# Reviewing a minibinder against a Clostridium tyrosine recombinase

A phenylalanine on a loop near the end of the target chain was the landmark of this site, offering an aromatic ring just ahead of a short, largely hydrophobic helix. The target was a tyrosine-type recombinase/integrase from an unclassified Clostridium, possibly a single domain of it. All structures and outcomes here were computed predictions, untested by experiment.

Target sequence: MLLRDLLREYIYECEIKKYSPRTIKEYRNNIKLFFNYLEKEYKIITLEQVSHVQIKNYLKYLTNKGCKETYVNGILKSLRGLYKYCEQEEYVNNNPCKRVSWQKEPKVVVNTFMDTEVIKMLLEVNV

Starting binder, 64 residues: SERERLLRIINRGAMNLIRQIDYIRYLMAHADDEETRRDLADARREQNEMKAEIAAYLDQLDAL

Computed backbone of the complex, before any changes:
Amino acid sequence: MLLRDLLREYIYECEIKKYSPRTIKEYRNNIKLFFNYLEKEYKIITLEQVSHVQIKNYLKYLTNKGCKETYVNGILKSLRGLYKYCEQEEYVNNNPCKRVSWQKEPKVVVNTFMDTEVIKMLLEVNV
Amino acid sequence: SERERLLRIINRGAMNLIRQIDYIRYLMAHADDEETRRDLADARREQNEMKAEIAAYLDQLDAL
Repeated sequence: MLLRDLLREYIYECEIKKYSPRTIKEYRNNIKLFFNYLEKEYKIITLEQVSHVQIKNYLKYLTNKGCKETYVNGILKSLRGLYKYCEQEEYVNNNPCKRVSWQKEPKVVVNTFMDTEVIKMLLEVNV
Repeated sequence: SERERLLRIINRGAMNLIRQIDYIRYLMAHADDEETRRDLADARREQNEMKAEIAAYLDQLDAL
């Protein structure tokens, strides 16, 4: 099964489940980035070629480029949703995400509210 | 409280904006084909939409 066909199918499933447009866009972008990485780095274009090793290596690659734990876990969340769908449809026998651990995020409860002045400065960042 | 509700919405929006900025930086590092350039333009448009939403909630917070 081609990864690009799987992505189209999974996004349609998310639409049927009435996921918010924002969640659907986030998942599509995250999964598309991972699939592009697989093709460029490993020449992998089919679902059957992907193992937990490729997923772990992608998350490590993002971490090494300076991505924060919350971003990397957001990527993993999208991939877990995709592979849960693959399990339900019996496209895979083993879910490779089961062997991929979440990154520990700082457990900052009340004192994680960002100062509104810091948020205002964030709004001035333009990339 | 209404203040706490707004702060939670604003903070979630700020974290999503940080993620969007990381995504844009990733695309900039790999923007060597037309599909990636289109994705970059879309991501920048979404960044602006996220900023506008956060600013509107900040205005609501300031009005309390």

The binder had two helices joined by a loop. At the start, its Arg8 and Asn11 lay against the landmark, target Phe113, while a series of aliphatic side chains covered target Ile119, Leu122, Leu123, Val125 and Val127. A script chose the substitutions, and each step was applied to the running best.

## Step 1: Arg19Leu

Binder Arg19, in the first helix, rested against target Tyr71. After Arg19Leu, the binder was predicted to hold the target far more tightly than the starting design did, and this variant became the running best.

Leu19 settled among target Leu33, Tyr61 and Leu62, and the whole binder shifted. Its Arg12 now met target Tyr71 and its Met15 reached target Cys67, while its Asp22 and Tyr23 left their earlier partners. The hydrophobic patch probably suited a compact, nonpolar side chain much better than a charged one, enough to outweigh a new approach of binder Arg5 to the like charge of target Arg22.

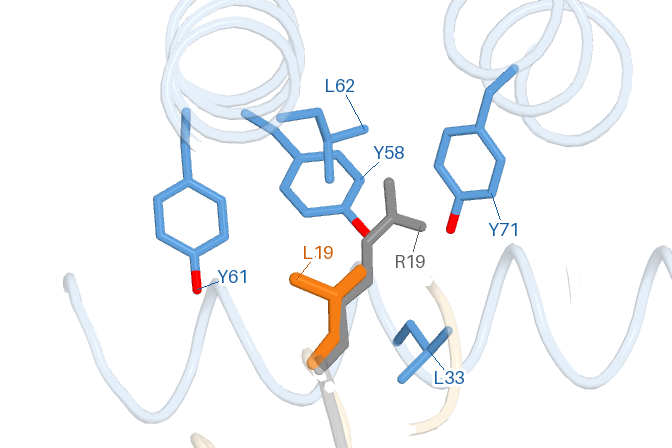
Arg19Leu, with the old binder laid onto the new pose, the old side chain in gray, the new one in orange, and target Leu33, Tyr58, Tyr61, Leu62 and Tyr71 in blue. These views use one predicted model apiece and draw its polar contacts as dashes; the text counts only contacts that most of the models share.

## Step 2: Leu7Arg + Glu46Val + Gln47Phe

Binder Leu7, in the first helix, touched target Phe113. In the second helix, Glu46 formed a salt bridge with target Lys32, and Gln47 grazed the target's tail, Val125 to Val127. The variant was predicted to bind less strongly than the running best and was dropped.

Arg7 met target Phe113 and Thr116 and hydrogen-bonded to the Met114 backbone, Phe47 lay on target Val125 and Val127, and Val46 had no lasting partner. Binder Asn11 and Ile21 lost their packing with target Met114 and Val127, respectively. The new contacts may have displaced better ones, though no single substitution could be blamed.

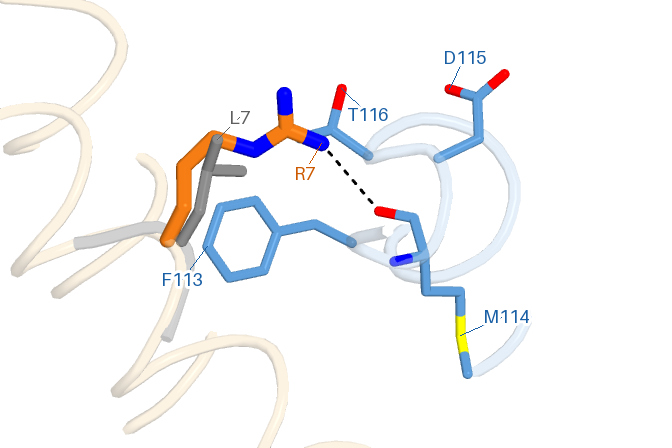
Leu7Arg beside target Phe113, Met114, Asp115 and Thr116.

## Step 3: Leu7Arg + Asp22Asn + Ala55Gln

Binder Leu7 touched target Phe113, and Ala55, in the second helix, skimmed target Leu123. Asp22, in the first helix, hydrogen-bonded to target Tyr61 and paired with target Lys65. The combination was likely a large setback and was discarded.

The variant could not be placed reliably on the target, so its contacts were unknown. Removing the negative charge facing Lys65 was a plausible cause, but that change was not isolated.

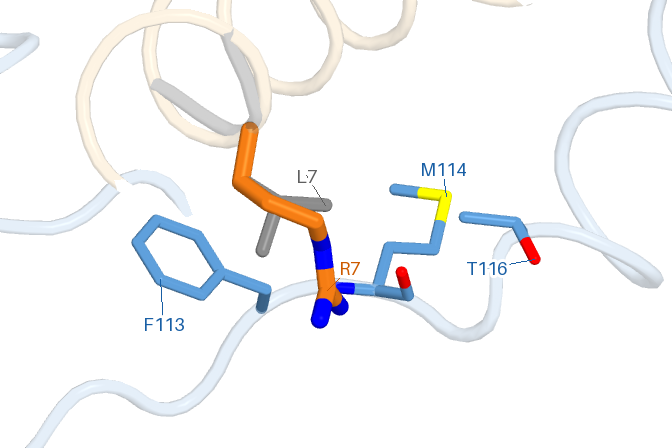
Leu7Arg near target Phe113, Met114 and Thr116, with the variant laid onto the earlier design's pose.

## Step 4: Tyr23Trp + His30Arg + Glu35Gln

Binder Tyr23, in the first helix, lay against target Asn36 and Glu39 and hydrogen-bonded to the latter. His30, in the binder's loop, had no steady partner, and Glu35, in the second helix, paired with target Arg4. In the model, the variant engaged the target more strongly than the running best did, and all three substitutions were carried forward.

Trp23 covered the same residues without the hydrogen bond, Arg30 formed a salt bridge with target Glu39, and Gln35 only brushed target Arg4. Binder Tyr26 gained a hydrogen bond to Glu39, and binder Met15 and Leu19 reached target Lys65, although Asp22 lost its bond to target Tyr61. A broader ring and a complementary charge around Glu39 may have helped, but the credit belonged to the set.

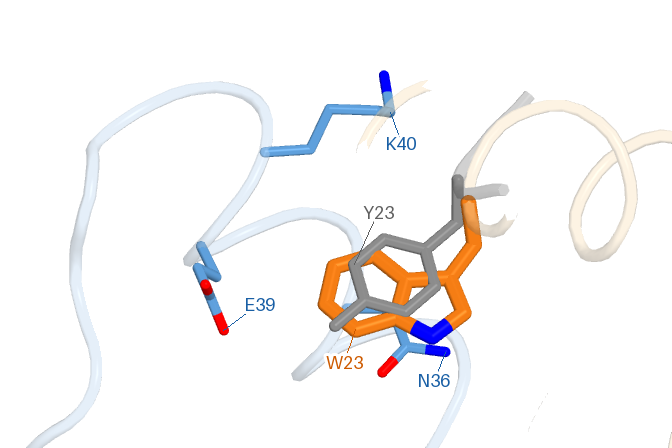
Tyr23Trp beside target Asn36, Glu39 and Lys40.

## Step 5: Glu4Tyr + Asp39Glu + Glu53Gln

Binder Glu4, early in the first helix, grazed target Asn111 and Phe113. In the second helix, Asp39 and Glu53 formed salt bridges with target Arg4 and Lys25, respectively. After these substitutions, the binder was expected to hold on more loosely than the running best, and they were not kept.

Tyr4 reached target Val109 and Phe113, but both salt bridges disappeared, and the binder's new Glu39 sat near the target's own Glu39. Lost attraction and added repulsion probably outweighed the aromatic contact.

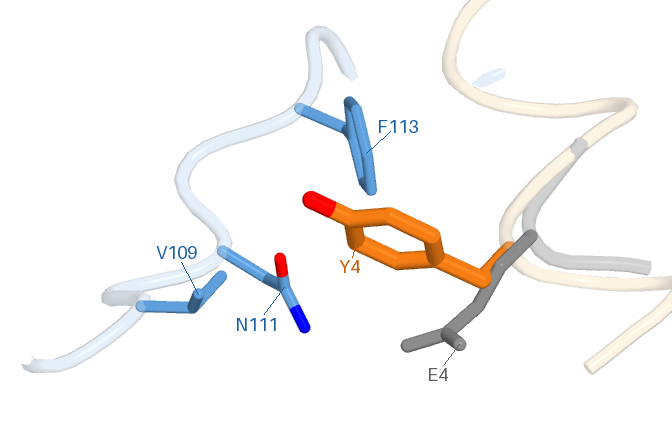
Glu4Tyr beside target Val109, Asn111 and Phe113.

## Step 6: Arg12Lys + Met15Ile + Arg30Asn

In the binder's first helix, Arg12 paired with target Glu26 and leaned on Tyr71, while Met15 touched target Lys65, Cys67 and Tyr71. Binder Arg30 paired with target Glu39. Computed binding was far weaker than for the running best, and the variant was set aside.

Lys12 and Asn30 made no lasting contact, and Ile15 lay against a different residue, target Pro106. Binder Tyr26 lost hold of target Glu39, while binder Asp62 gained a salt bridge with target Lys120. Losing several anchors together probably loosened the fit along the target's helices.

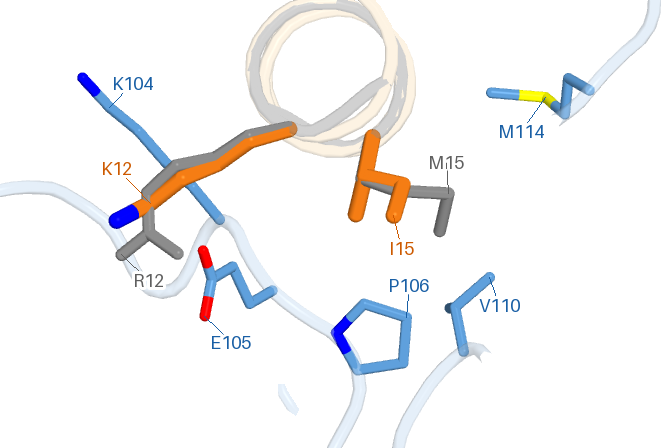
Met15Ile + Arg12Lys with target Lys104, Glu105, Pro106, Val110 and Met114, the old binder laid onto the new pose.

## Step 7: Arg8Tyr + Asn16Tyr + Lys51Met

In the binder's first helix, Arg8 touched target Phe113, and Asn16 met target Leu33 and hydrogen-bonded to Tyr71. Lys51, in the second, lay along target Leu123 and bonded to the Val125 backbone. The combination was likely a wash, and the running best stood.

Tyr16 contacted target Asn29, Leu33 and Tyr71 and hydrogen-bonded to Asn30. Tyr8, however, only skimmed the target, and Met51 kept Leu123 but could not donate the backbone bond. Gains and losses may have cancelled.

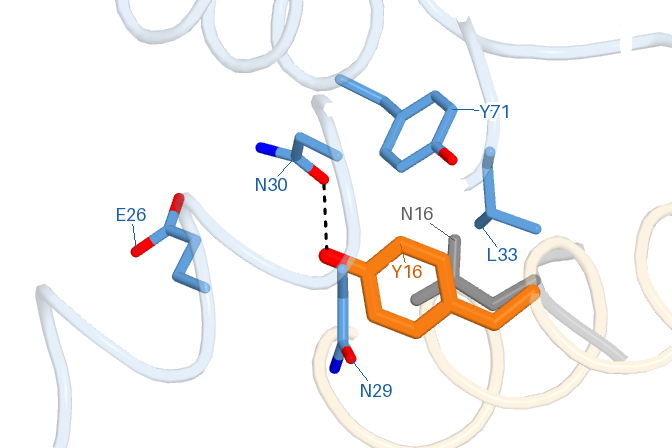
Asn16Tyr among target Glu26, Asn29, Asn30, Leu33 and Tyr71.

## Step 8: Gln35Trp

Binder Gln35 had only glancing contact with target Arg4. The Gln35Trp variant was modelled to engage the target about as strongly as the running best did and was not adopted.

Trp35 found no steady partner. This position probably lay too near the edge of the interface for a large ring to be buried.

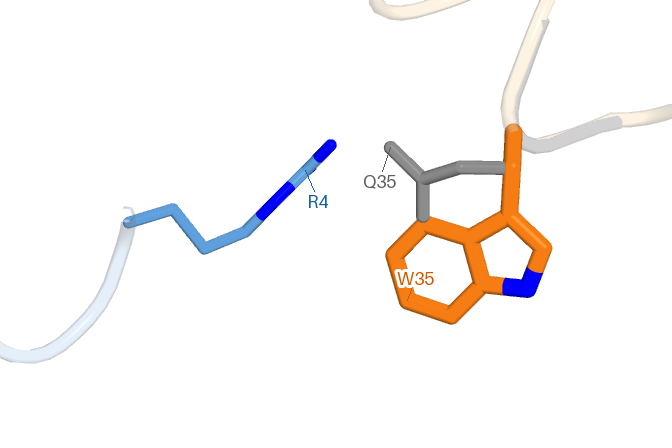
Gln35Trp with target Arg4.

## Step 9: Tyr26Glu + Gln35Phe + Leu58Arg

Binder Tyr26, late in the first helix, hydrogen-bonded to target Glu39 and Lys43 and lay against Glu39 and Lys40. In the second helix, Gln35 grazed target Arg4 and Leu58 touched target Thr116. After these substitutions, the predicted hold was about as tight as that of the running best, which stayed in place.

Glu26 retained only target Lys40, and Phe35 had no stable contact. Arg58 moved onto target Ile119, which binder Ile10 and Ala14 no longer touched. The contacts did not explain why these losses cost so little.

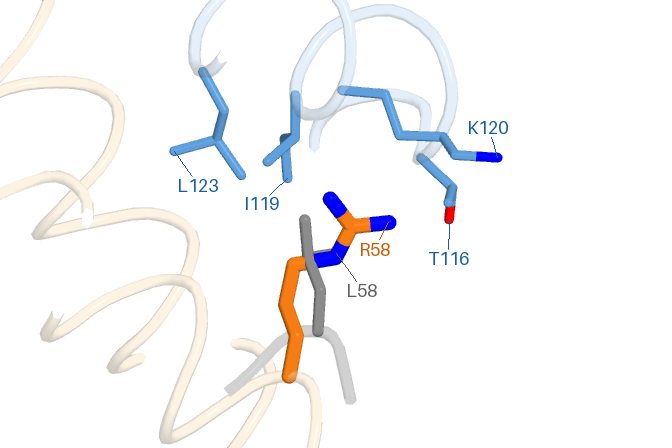
Leu58Arg beside target Thr116, Ile119, Lys120 and Leu123.

## Step 10: Glu46Ile

Binder Glu46 lay against target Lys32 and formed a salt bridge with it. The variant was predicted to bind about as strongly as the running best and was not carried forward.

Ile46 made no persistent contact. The salt bridge therefore seemed to add little, as is common for charge pairs exposed to water.

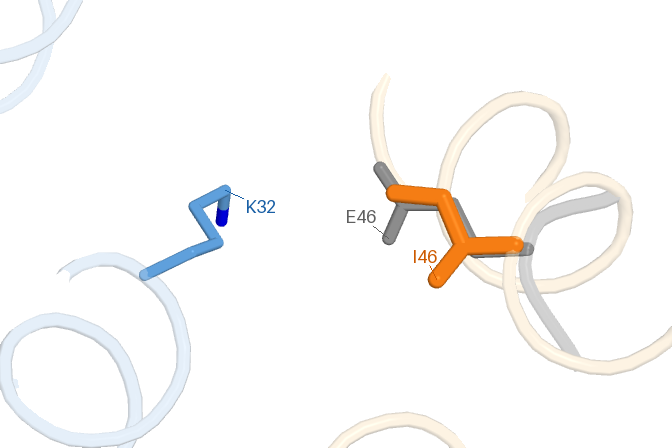
Glu46Ile with target Lys32.

## Step 11: Asn11Gln + Arg12Tyr + Glu46Asn

Binder Asn11, in the first helix, nestled against target Phe113 and Met114 and hydrogen-bonded to the Met114 backbone. Arg12 engaged target Glu26 and Tyr71, and Glu46 paired with target Lys32. The combination was likely a setback and was dropped.

Gln11 kept Phe113 and the backbone bond but lost its packing with Met114. Tyr12 stayed on Tyr71 and traded the salt bridge for a hydrogen bond to target Asn30, while Asn46 had no regular partner. Since position 46 had tolerated losing its contact, the cost more probably arose at binder position 11 or 12.

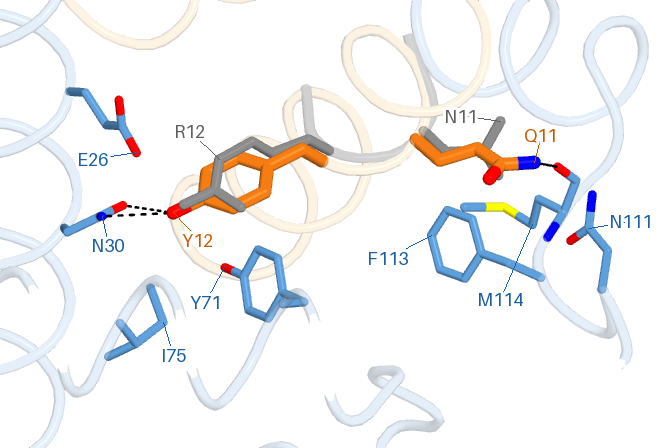
Arg12Tyr + Asn11Gln with target Glu26, Asn30, Tyr71, Phe113 and Met114.

## Step 12: Glu4Asp + Leu19Trp + Ile54Met

Binder Glu4 skimmed target Asn111 and Phe113, and Leu19 sat among target Leu33, Tyr61, Leu62 and Lys65. Ile54, in the second helix, touched target Leu123. In the prediction, the variant engaged the target far less strongly than the running best did, and it was discarded.

No dependable arrangement of the complex emerged. Tryptophan may have been too bulky for the space leucine filled, although the other substitutions could have contributed.

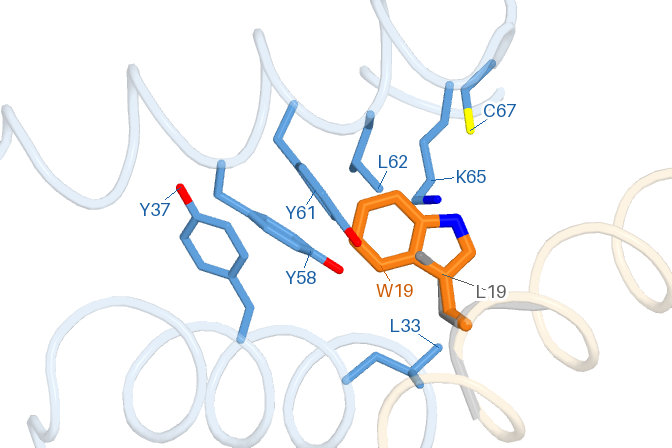
Leu19Trp among target Leu33, Tyr37, Tyr58, Tyr61, Leu62 and Lys65, with the variant laid onto the earlier design's pose.

## Step 13: Glu46Leu

Binder Glu46 was still paired with target Lys32. After Glu46Leu, the binder was predicted to hold on about as tightly as the running best, so glutamate remained.

Leu46 merely brushed target Asn29. As with isoleucine, the result suggested that this salt bridge was dispensable.

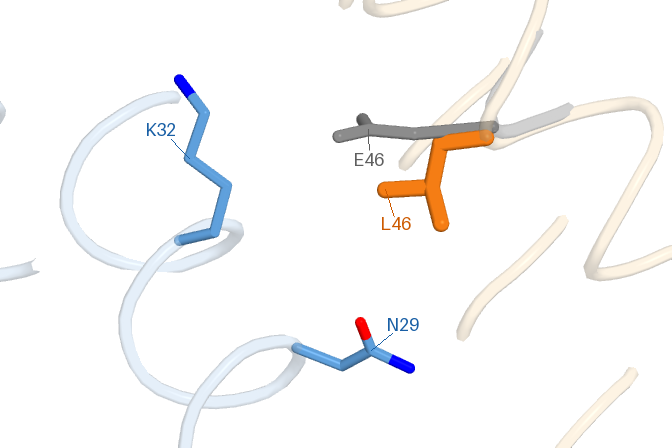
Glu46Leu with target Asn29 and Lys32.

## Step 14: Asp22Phe

Binder Asp22 formed a salt bridge with target Lys65. The variant's computed binding was far weaker than that of the running best, and it was rejected.

The binder's placement became too uncertain to read contacts from. Phenylalanine both removed the charge and added bulk. Step 3 had also fared badly with the similarly sized but neutral asparagine here, which pointed tentatively to charge.

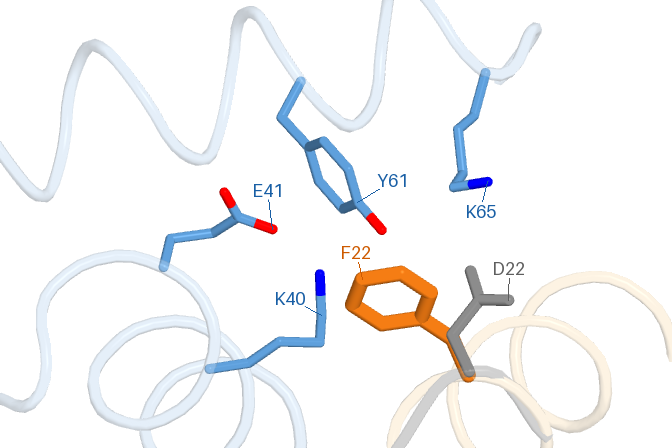
Asp22Phe near target Lys40, Glu41, Tyr61 and Lys65, with the variant laid onto the earlier design's pose.

## Step 15: Asn11Pro + Lys51Arg + Glu53Ile

Binder Asn11 held target Phe113 and Met114, Lys51 met target Leu123 and the Val125 backbone, and Glu53 paired with target Lys25. The combination was likely a setback and was not kept.

Pro11 retained Phe113 but lost Met114, including the backbone bond, and Ile53 scarcely reached Lys25. Arg51 hydrogen-bonded to the backbones of target Leu123 and Val125, and binder Gln47 and Asp62 gained polar contacts. These apparently did not offset the losses, and proline may also have strained the first helix.

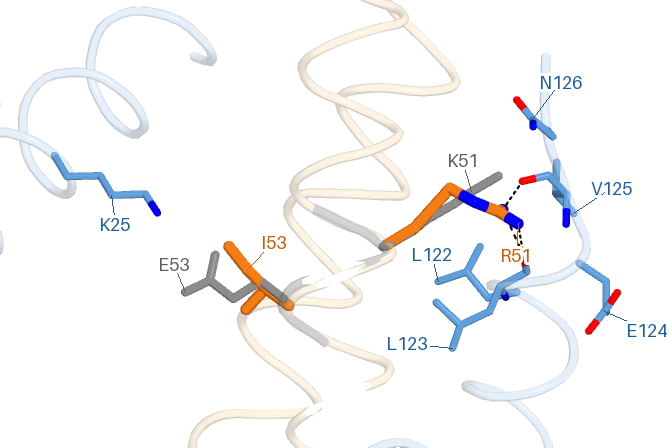
Lys51Arg + Glu53Ile with target Lys25 and Leu122 through Asn126.

## Step 16: Leu7Met + Gln47Lys + Ala55Pro

Binder Leu7 touched target Phe113, while Gln47 grazed the target's tail and Ala55 skimmed target Leu123. The modelled variant engaged the target about as strongly as the running best did and was not adopted.

Met7 kept Phe113 and added target Thr116, while Lys47 and Pro55 stayed marginal. The interface probably changed too little to matter, though the contacts did not show why proline was tolerated in this helix.

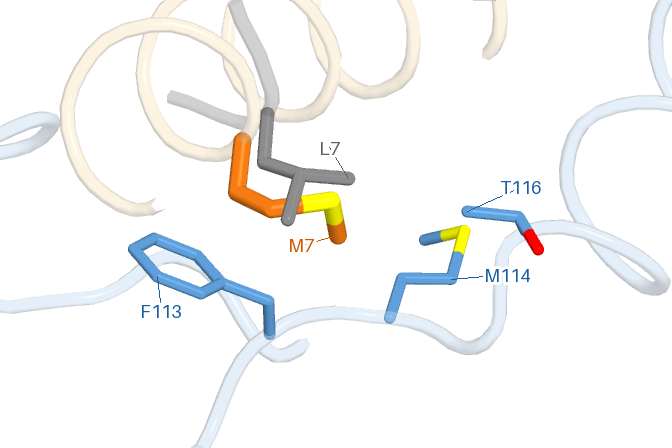
Leu7Met beside target Phe113, Met114 and Thr116.

## Arg19Leu + Tyr23Trp + His30Arg + Glu35Gln

The best design overall came from step 4, carried these four substitutions, and was predicted to bind far more strongly than the start, with a confidently modelled interface.

Final binder sequence: SERERLLRIINRGAMNLILQIDWIRYLMARADDEQTRRDLADARREQNEMKAEIAAYLDQLDAL

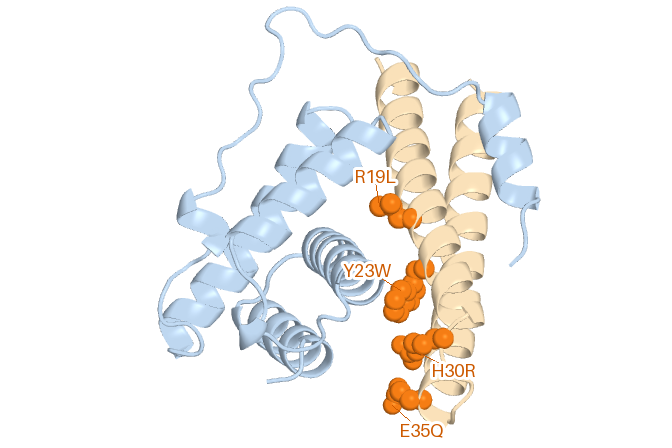
The whole final complex, with the target in pale blue, the binder in pale orange and the side chains that differ from the start as orange spheres.

The predictions favored a medium-sized aliphatic side chain at binder position 19, facing target Leu33, Tyr61 and Leu62, and a small acid at position 22, facing target Lys65. Single substitutions supported both. Evidence from combined changes also favored binder Asn11 at the target's Met114 backbone, Arg12 and Met15 around target Tyr71, and Trp23 with Arg30 beside target Glu39. Binder Asp39 and Glu53 appeared worth keeping opposite target Arg4 and Lys25. Aliphatic binder residues at positions 10, 14, 17, 18, 21, 24 and 54 covered the target's last helix and tail, but went largely untested.

Binder positions 35 and 46 accepted hydrophobic replacements without predicted gain. The predictions argued against arginine at position 19 and phenylalanine at 22 and, less directly, against a bulky ring at 19, proline at 11, or stripping several salt bridges at once.